# Mutation series of a minibinder against YunG

Target, YunG: MTFEDEMRVLTCLTEAWSAESSSQWSPHNPAAGQCGVTAALVQDRFGGRILKTRIGSSFHYYNEIAGRRIDFTESQFDEPPDPEDRPALRDEAAADGTPAQFAALTARFDAAWRRRKQGSS

Starting binder: MTREEAKARLRRIFNQMGQFVEYMYGLLLAALDMDGDERRKKVDRLMRVVGRFYRRFARDILEVMSQ

Backbone model:
Amino acid sequence: MTFEDEMRVLTCLTEAWSAESSSQWSPHNPAAGQCGVTAALVQDRFGGRILKTRIGSSFHYYNEIAGRRIDFTESQFDEPPDPEDRPALRDEAAADGTPAQFAALTARFDAAWRRRKQGSS
Amino acid sequence: MTREEAKARLRRIFNQMGQFVEYMYGLLLAALDMDGDERRKKVDRLMRVVGRFYRRFARDILEVMSQ
């Protein structure tokens, strides 16, 4: 993933995150509660691994692409969690949300991505 | 890490910051053509992108300077 791709991905994700992709979504914390479905989508489109770190009794999911850790949903936290970089399977990360939440995120992301690919901001 | 390696890493980080500034400027110019409420929503999202990347840049700089 190039730096240009990383900028474009995050921009598209901020447009794609919604109440339909996470019950914790809000205008003030748009990434909230959707780290698993986001990590799964990013792996589907850009490859690499999904990593996880423990937060309380659950896990936070993020990506590793071309050997570089990338956490697109870290903005949901006041303090970024300590990354344990434990491997996670795609199906584990996707199951952190629902199939409907994943489908909603995917559709909105792909629409935003196509718009920017065509030169629209 | 050698001084030359650190200098090269810092140059790359600052080149990325410059790329990011130009990228955001282009997106903000495009947002000026949108209707007011849609513009406000777009700008709010873009400012979150700004914050996220500047935290990344700071992290990267601190990593180099701690070597």

Nothing was measured at the bench; every structure and every outcome came from computational prediction.

## Variant 1: Q16I, Y23I, R52K, R55T

Mutation set Q16I, Y23I, R52K and R55T; predicted standing against the starting binder: far below it. The model could not place this variant reliably, so only the old contacts offered clues. Binder R52 had formed salt bridges with target E6 and E74, while binder Y23 had packed against target M7 and hydrogen-bonded to T11, a bond isoleucine's side chain cannot make. Binder Q16 had rested on target F3, and R55 had grazed target S75. No single mutation could be blamed.

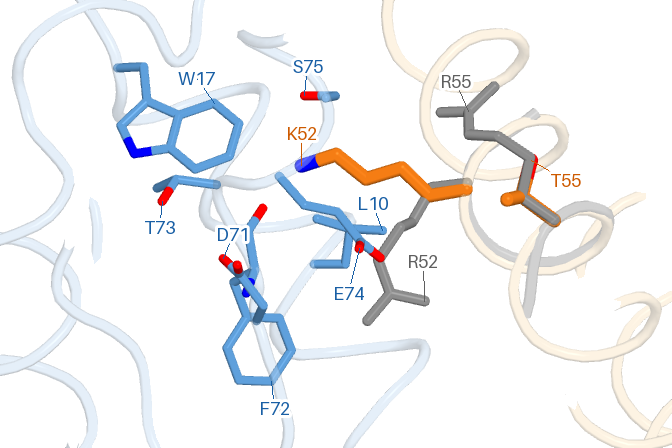
R52K and R55T overlaid on the earlier pose near target L10, D71, E74 and S75, with old side chains gray, new ones orange and target residues blue. In every panel, a dashed line is a polar contact in that particular model; only those that persist from model to model count as bonds in the text.

## Variant 2: L27V, R52D, R59A

With L27V, R52D and R59A, the binder's predicted hold on the target loosened sharply, and no dependable pose emerged. Both arginines had paired with target E74, and R52 also with target E6. Reversing one charge and removing the other probably suited this acidic patch poorly. Binder L27 had only brushed target T11. The starting binder remained the running best.

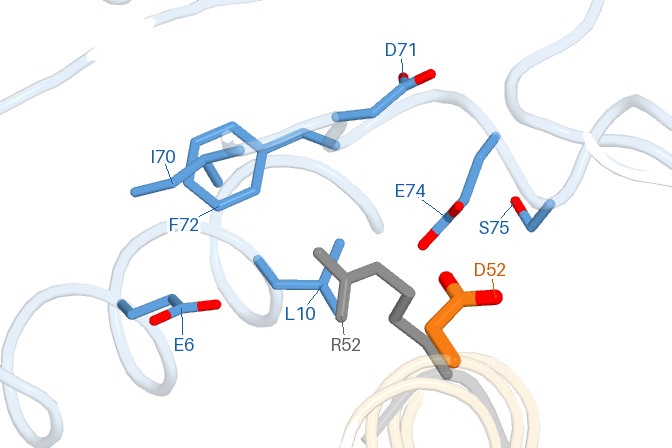
R52D overlaid on the earlier pose, near target E6, L10, D71 and E74.

## Variant 3: R48L

Tried R48L; binding to the target rose substantially, per model. On the binder's second helix, R48 had packed against target P30 and hydrogen-bonded to the backbone of target P27. Leucine kept only the P30 contact, while binder Q19 gained packing against target M7. A compact nonpolar side chain may have suited the proline ring better than a long, charged one. This variant became the running best.

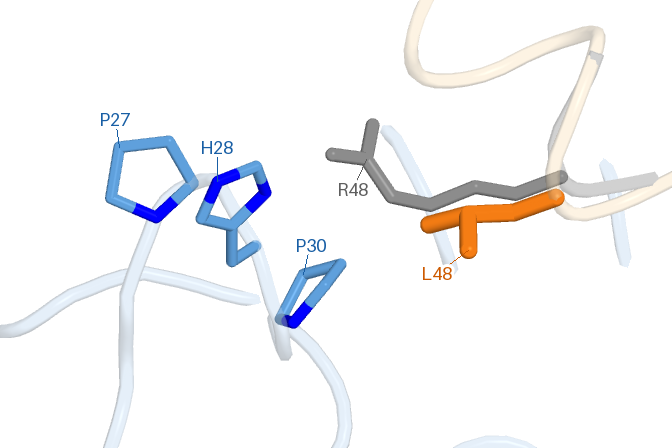
R48L beside target P27, H28 and P30.

## Variant 4: Q16H, K42R, F57L

Relative to the running best, Q16H, K42R and F57L made the predicted interaction much weaker, leaving no trustworthy pose. Binder Q16 and F57 had met target F3 from different helices, so reshaping both may have disturbed the packing around that ring. K42R preserved the charge that had paired with target E15, but its own effect could not be separated. The set was dropped.

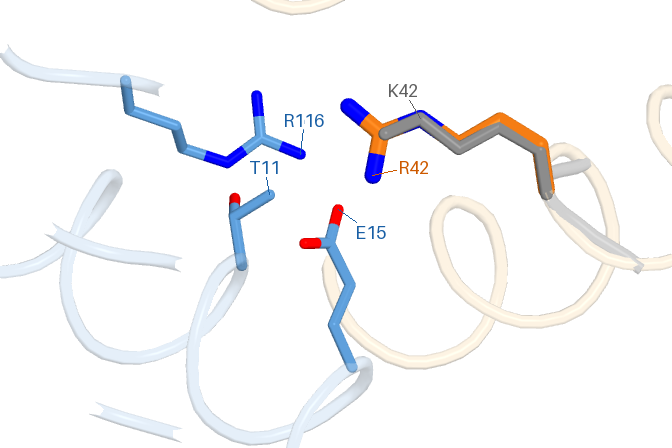
K42R overlaid on the earlier pose, near target T11, E15 and R116.

## Variant 5: F20I, R45G, F57W, R59K

Mutation set F20I, R45G, F57W and R59K was predicted to underperform the running best by a wide margin. Its placement was uncertain. Previously, binder F20 had packed against target F3 and M7, F57 against target F3, and R45 against target T14 and E15, while R59 had paired with target E74. Resizing two aromatic side chains could have spoiled the fit, and glycine both removes packing surface and tends to destabilize helices.

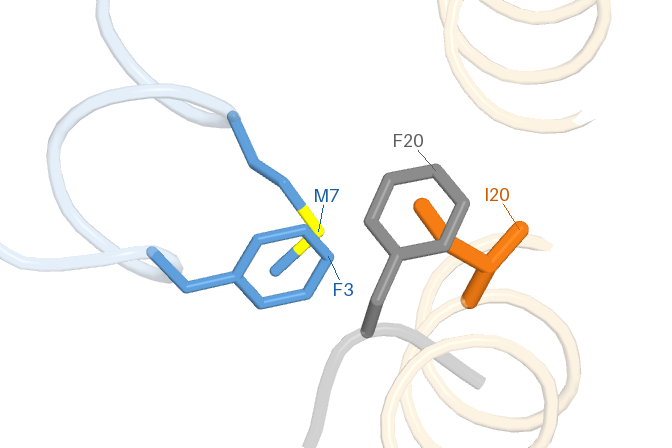
F20I beside target F3 and M7.

## Variant 6: K42R, R45V, L46Y, V49S

With K42R, R45V, L46Y and V49S, the modelled hold on the target loosened greatly. On the second helix, R42 retained the salt bridge to target E15 but still sat near the positive target R116, and Y46 made only glancing contacts. Binder V45 reached target T14 but not E15, and S49 gave up valine's packing against target L10. Thinner packing at positions 45 and 49 was a plausible cause. The set was discarded.

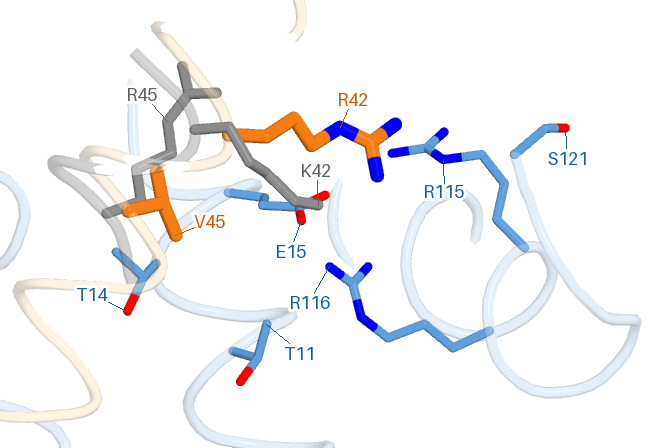
K42R and R45V near target T11, T14, E15 and R116.

## Variant 7: V49R

Tried V49R; predicted binding dropped steeply, and the model settled on no reliable arrangement. Binder V49 had sat against target L10, one nonpolar side chain on another. Arginine was probably too long and too polar for that space. Valine stayed.

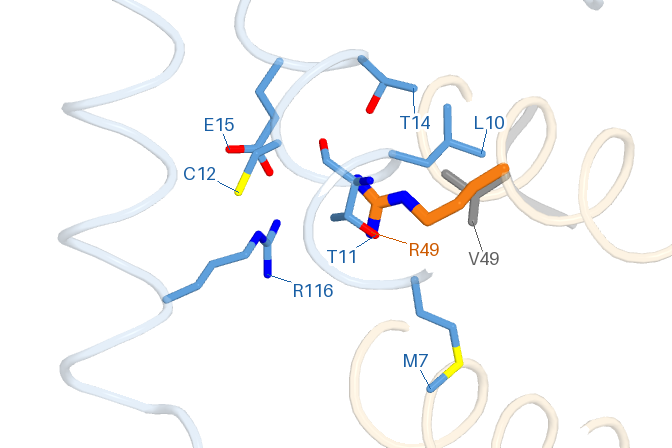
V49R overlaid on the earlier pose, near target M7, L10, T11 and T14.

## Variant 8: V49H

Relative to the running best, V49H made the computed interaction far weaker. Histidine packed against target L10 and S75, but the binder shifted. Binder Y23 lost its hydrogen bonds to target T11 and the M7 backbone, although it gained packing against target L10 and T11, and binder K41 reached target H28. Together with the serine and arginine variants, this suggested that position 49 favored a small nonpolar residue.

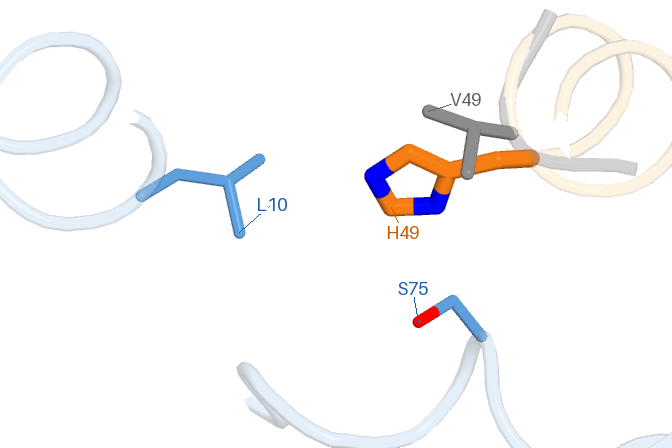
V49H beside target L10 and S75, with the old binder overlaid on the new pose.

## Variant 9: F53I

Single mutation F53I; predicted standing against the running best: below it. From the second helix, F53 had spanned target F3, E6, M7 and L10, whereas isoleucine reached only F3 and L10. Binder Y23 also lost its bond to the target M7 backbone, and binder R52 its salt bridge to target E6. New packing between binder V49 and target T14 apparently did not make up for the broad ring.

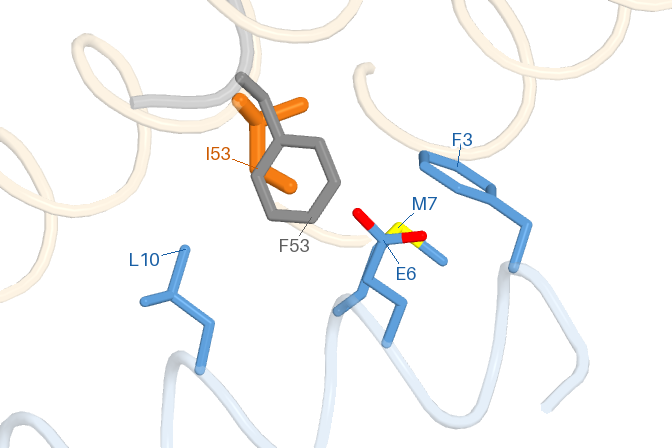
F53I among target F3, E6, M7 and L10.

## Variant 10: R56Q

With R56Q, the binder's predicted hold loosened. Binder R56 had packed against target F3 and paired with target E6, despite lying near the like-charged target R68. The shorter, neutral glutamine only skimmed all three. The salt bridge and packing seemed to be worth more than relief from the repulsion, and the running best still carried R48L alone.

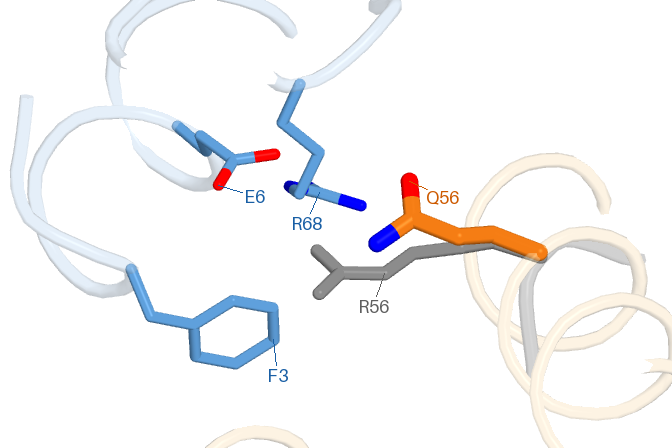
R56Q near target F3, E6 and R68.

## Variant 11: A30E, R45Y, L48R, F53Y

Tried A30E, R45Y, L48R and F53Y; binding fell heavily, per model. The pose shifted and new polar contacts appeared: binder E30 paired with target R116, R48 paired with target D78, and Y45 and Y53 hydrogen-bonded to target T14 and E6, respectively. However, E30 lay near the negative target E15, which lost its salt bridge to binder K42. Undoing the favorable R48L probably contributed, though the contacts alone did not explain so large a fall.

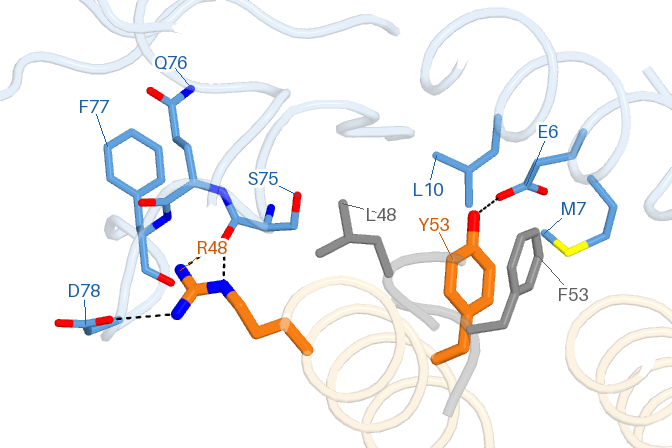
F53Y and L48R with target E6, M7, L10, S75, Q76 and D78.

## Variant 12: K42Y, R52H, R56Q

Relative to the running best, K42Y, R52H and R56Q made the predicted interaction stronger. Binder Y42 gave up the salt bridge to target E15 but replaced a like-charge encounter with target R116 by a hydrogen bond. Binder H52 lost arginine's salt bridges, yet still packed against target L10 and E74 and hydrogen-bonded to the latter. Binder Q56 merely grazed target R68. Since R56Q alone had been unfavorable, the gain likely came from position 42, position 52 or the combination. All three mutations were carried forward.

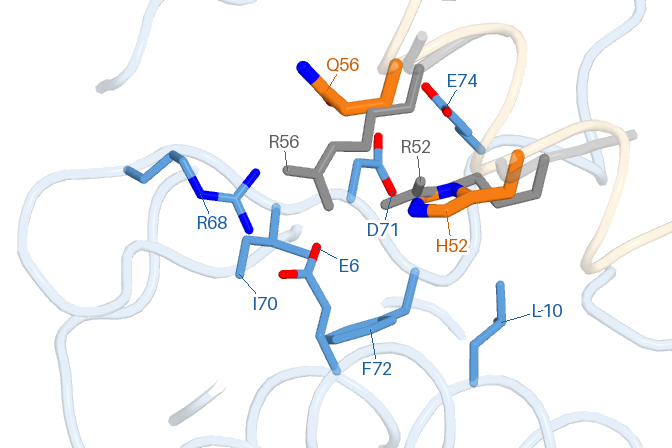
R52H and R56Q near target E6, L10, R68 and E74.

## Variant 13: Y42T, H52Y, Y54K, Q56R

Mutation set Y42T, H52Y, Y54K and Q56R was predicted to outperform the running best. Binder Y52 packed across target E6, L10, F72 and E74 and hydrogen-bonded to E6. The restored R56 regained target F3 and the E6 salt bridge. Elsewhere, binder L48 and R55 gained packing against target T14 and E74, respectively, while F53 lost target L10. Neither T42 nor K54 made steady contact, which pointed to positions 52 and 56 without isolating either. All four mutations entered the running best.

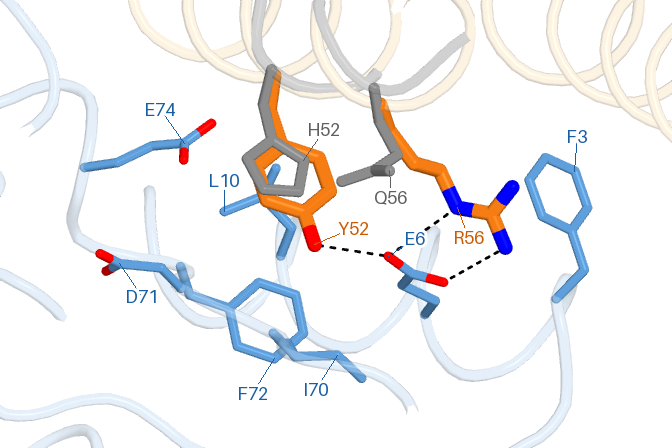
H52Y and Q56R among target F3, E6, L10, F72 and E74.

## Variant 14: Q19M

With Q19M, the modelled hold on the target was essentially unchanged. On the first helix, methionine kept glutamine's contact with target F3 and added one with target E4. The position seemed to tolerate either a polar or a nonpolar flexible chain. Q19 was retained.

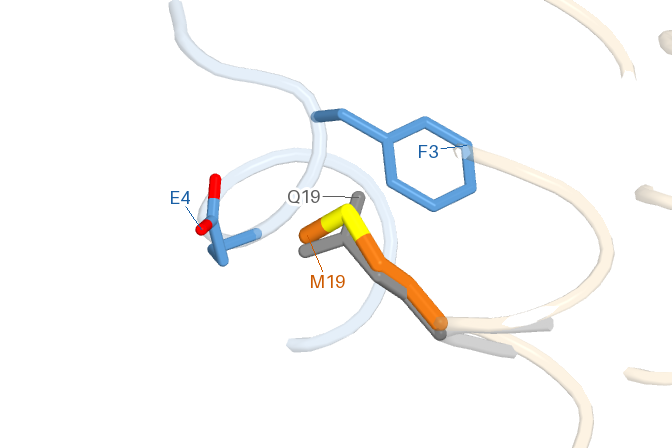
Q19M beside target F3 and E4.

## Variant 15: Q16W, R45N, F57I

Tried Q16W, R45N and F57I; computed binding dropped sharply. Binder W16 still met target F3, but I57 no longer reached it, and the shorter N45 kept target T14 while losing E15. Lost reach at positions 45 and 57 was a likely explanation, although the bulky tryptophan could not be ruled out. None was kept.

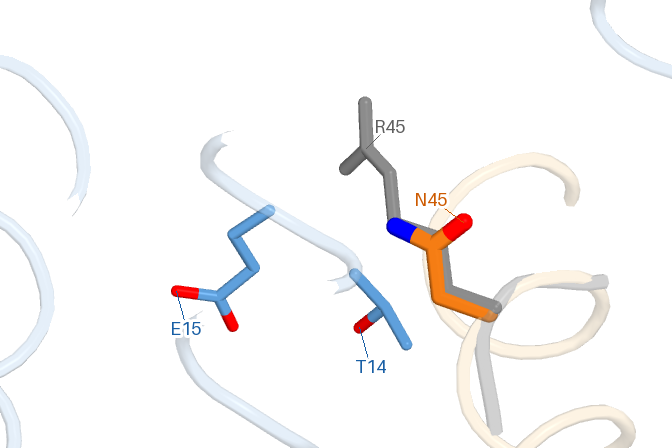
R45N beside target T14 and E15.

## Variant 16: Q16L, Y23T, Y52V

Relative to the running best, Q16L, Y23T and Y52V made the predicted interaction much weaker. Binder L16 preserved the contact with target F3. Binder T23 kept only its packing against target M7, losing target R8 and both of tyrosine's hydrogen bonds, and V52 retained only target L10. These short, branched residues apparently could not replace a ring that packs broadly and carries a hydroxyl at its tip.

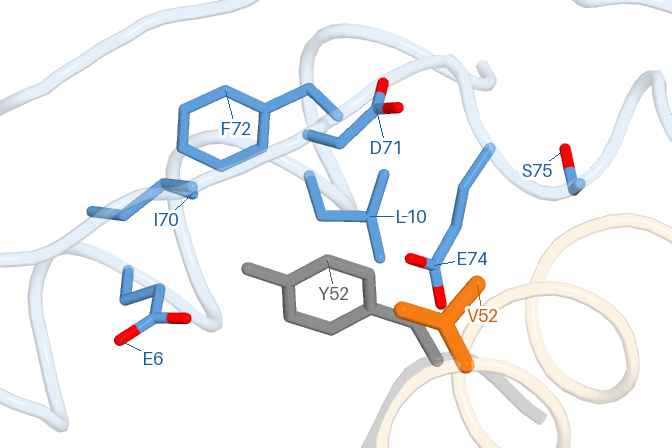
Y52V near target E6, L10, F72 and E74.

## Variant 17: R45T, Y52H, F53D

Mutation set R45T, Y52H and F53D; predicted standing against the running best: far behind it. Binder D53 lost phenylalanine's packing and brought a charge close to the nonpolar target M7 and L10. Binder T45 lost target E15. Binder H52 held only target L10 and the D71 backbone, and R55 lost its salt bridge to target E74. Histidine at 52 had appeared in a favorable set and F53I alone had hurt, so F53D was the leading suspect, though unproven.

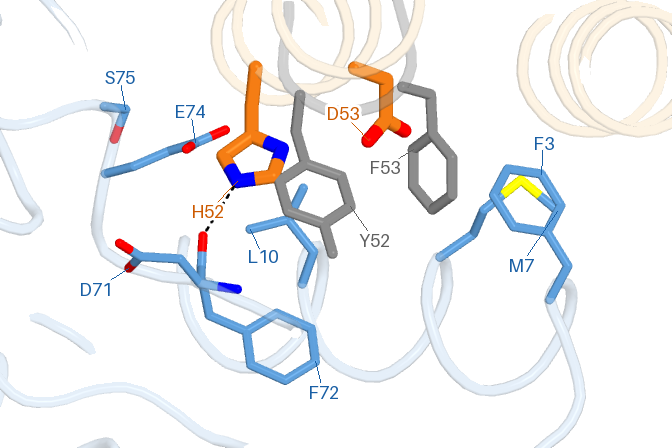
Y52H and F53D near target F3, M7, L10, D71 and E74.

## Overall best design

Variant 13 was the overall best, with predicted binding far above that of the starting binder. It differed from the start by K42T, R48L, R52Y and Y54K, and its interface was modelled with confidence.

Final binder: MTREEAKARLRRIFNQMGQFVEYMYGLLLAALDMDGDERRKTVDRLMLVVGYFKRRFARDILEVMSQ

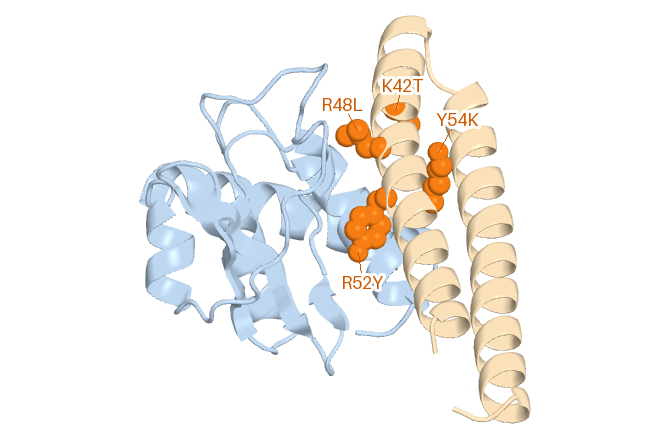
The whole final complex, with the target pale blue, the binder pale orange and side chains that differ from the start as orange spheres.

## What the predictions favored against YunG

The predictions favored aromatic cover over the target helix bearing F3 and M7. Binder F20, F53 and F57 surrounded target F3, while binder Y23 combined packing against target M7 with a hydrogen bond to T11. Of these, only F53 was tested alone. Single mutations also supported compact nonpolar side chains at two binder positions: leucine at 48, facing target P30, and valine at 49, facing target L10.

Around target E6 and E74, the preferred arrangement was a binder tyrosine at 52, able both to pack and to hydrogen-bond, with arginine at 56 and further salt bridges from R55 and R59. A long side chain at binder position 45 appeared useful for spanning target T14 and E15, though it was only changed in combination. Binder positions 19 and 42 seemed more permissive.

The predictions disfavored bulky polar residues at binder position 49, and sets that placed aspartate at 52 or 53 or traded interface rings for smaller side chains. New salt bridges and hydrogen bonds were no assurance of better predicted binding when the pose shifted as well.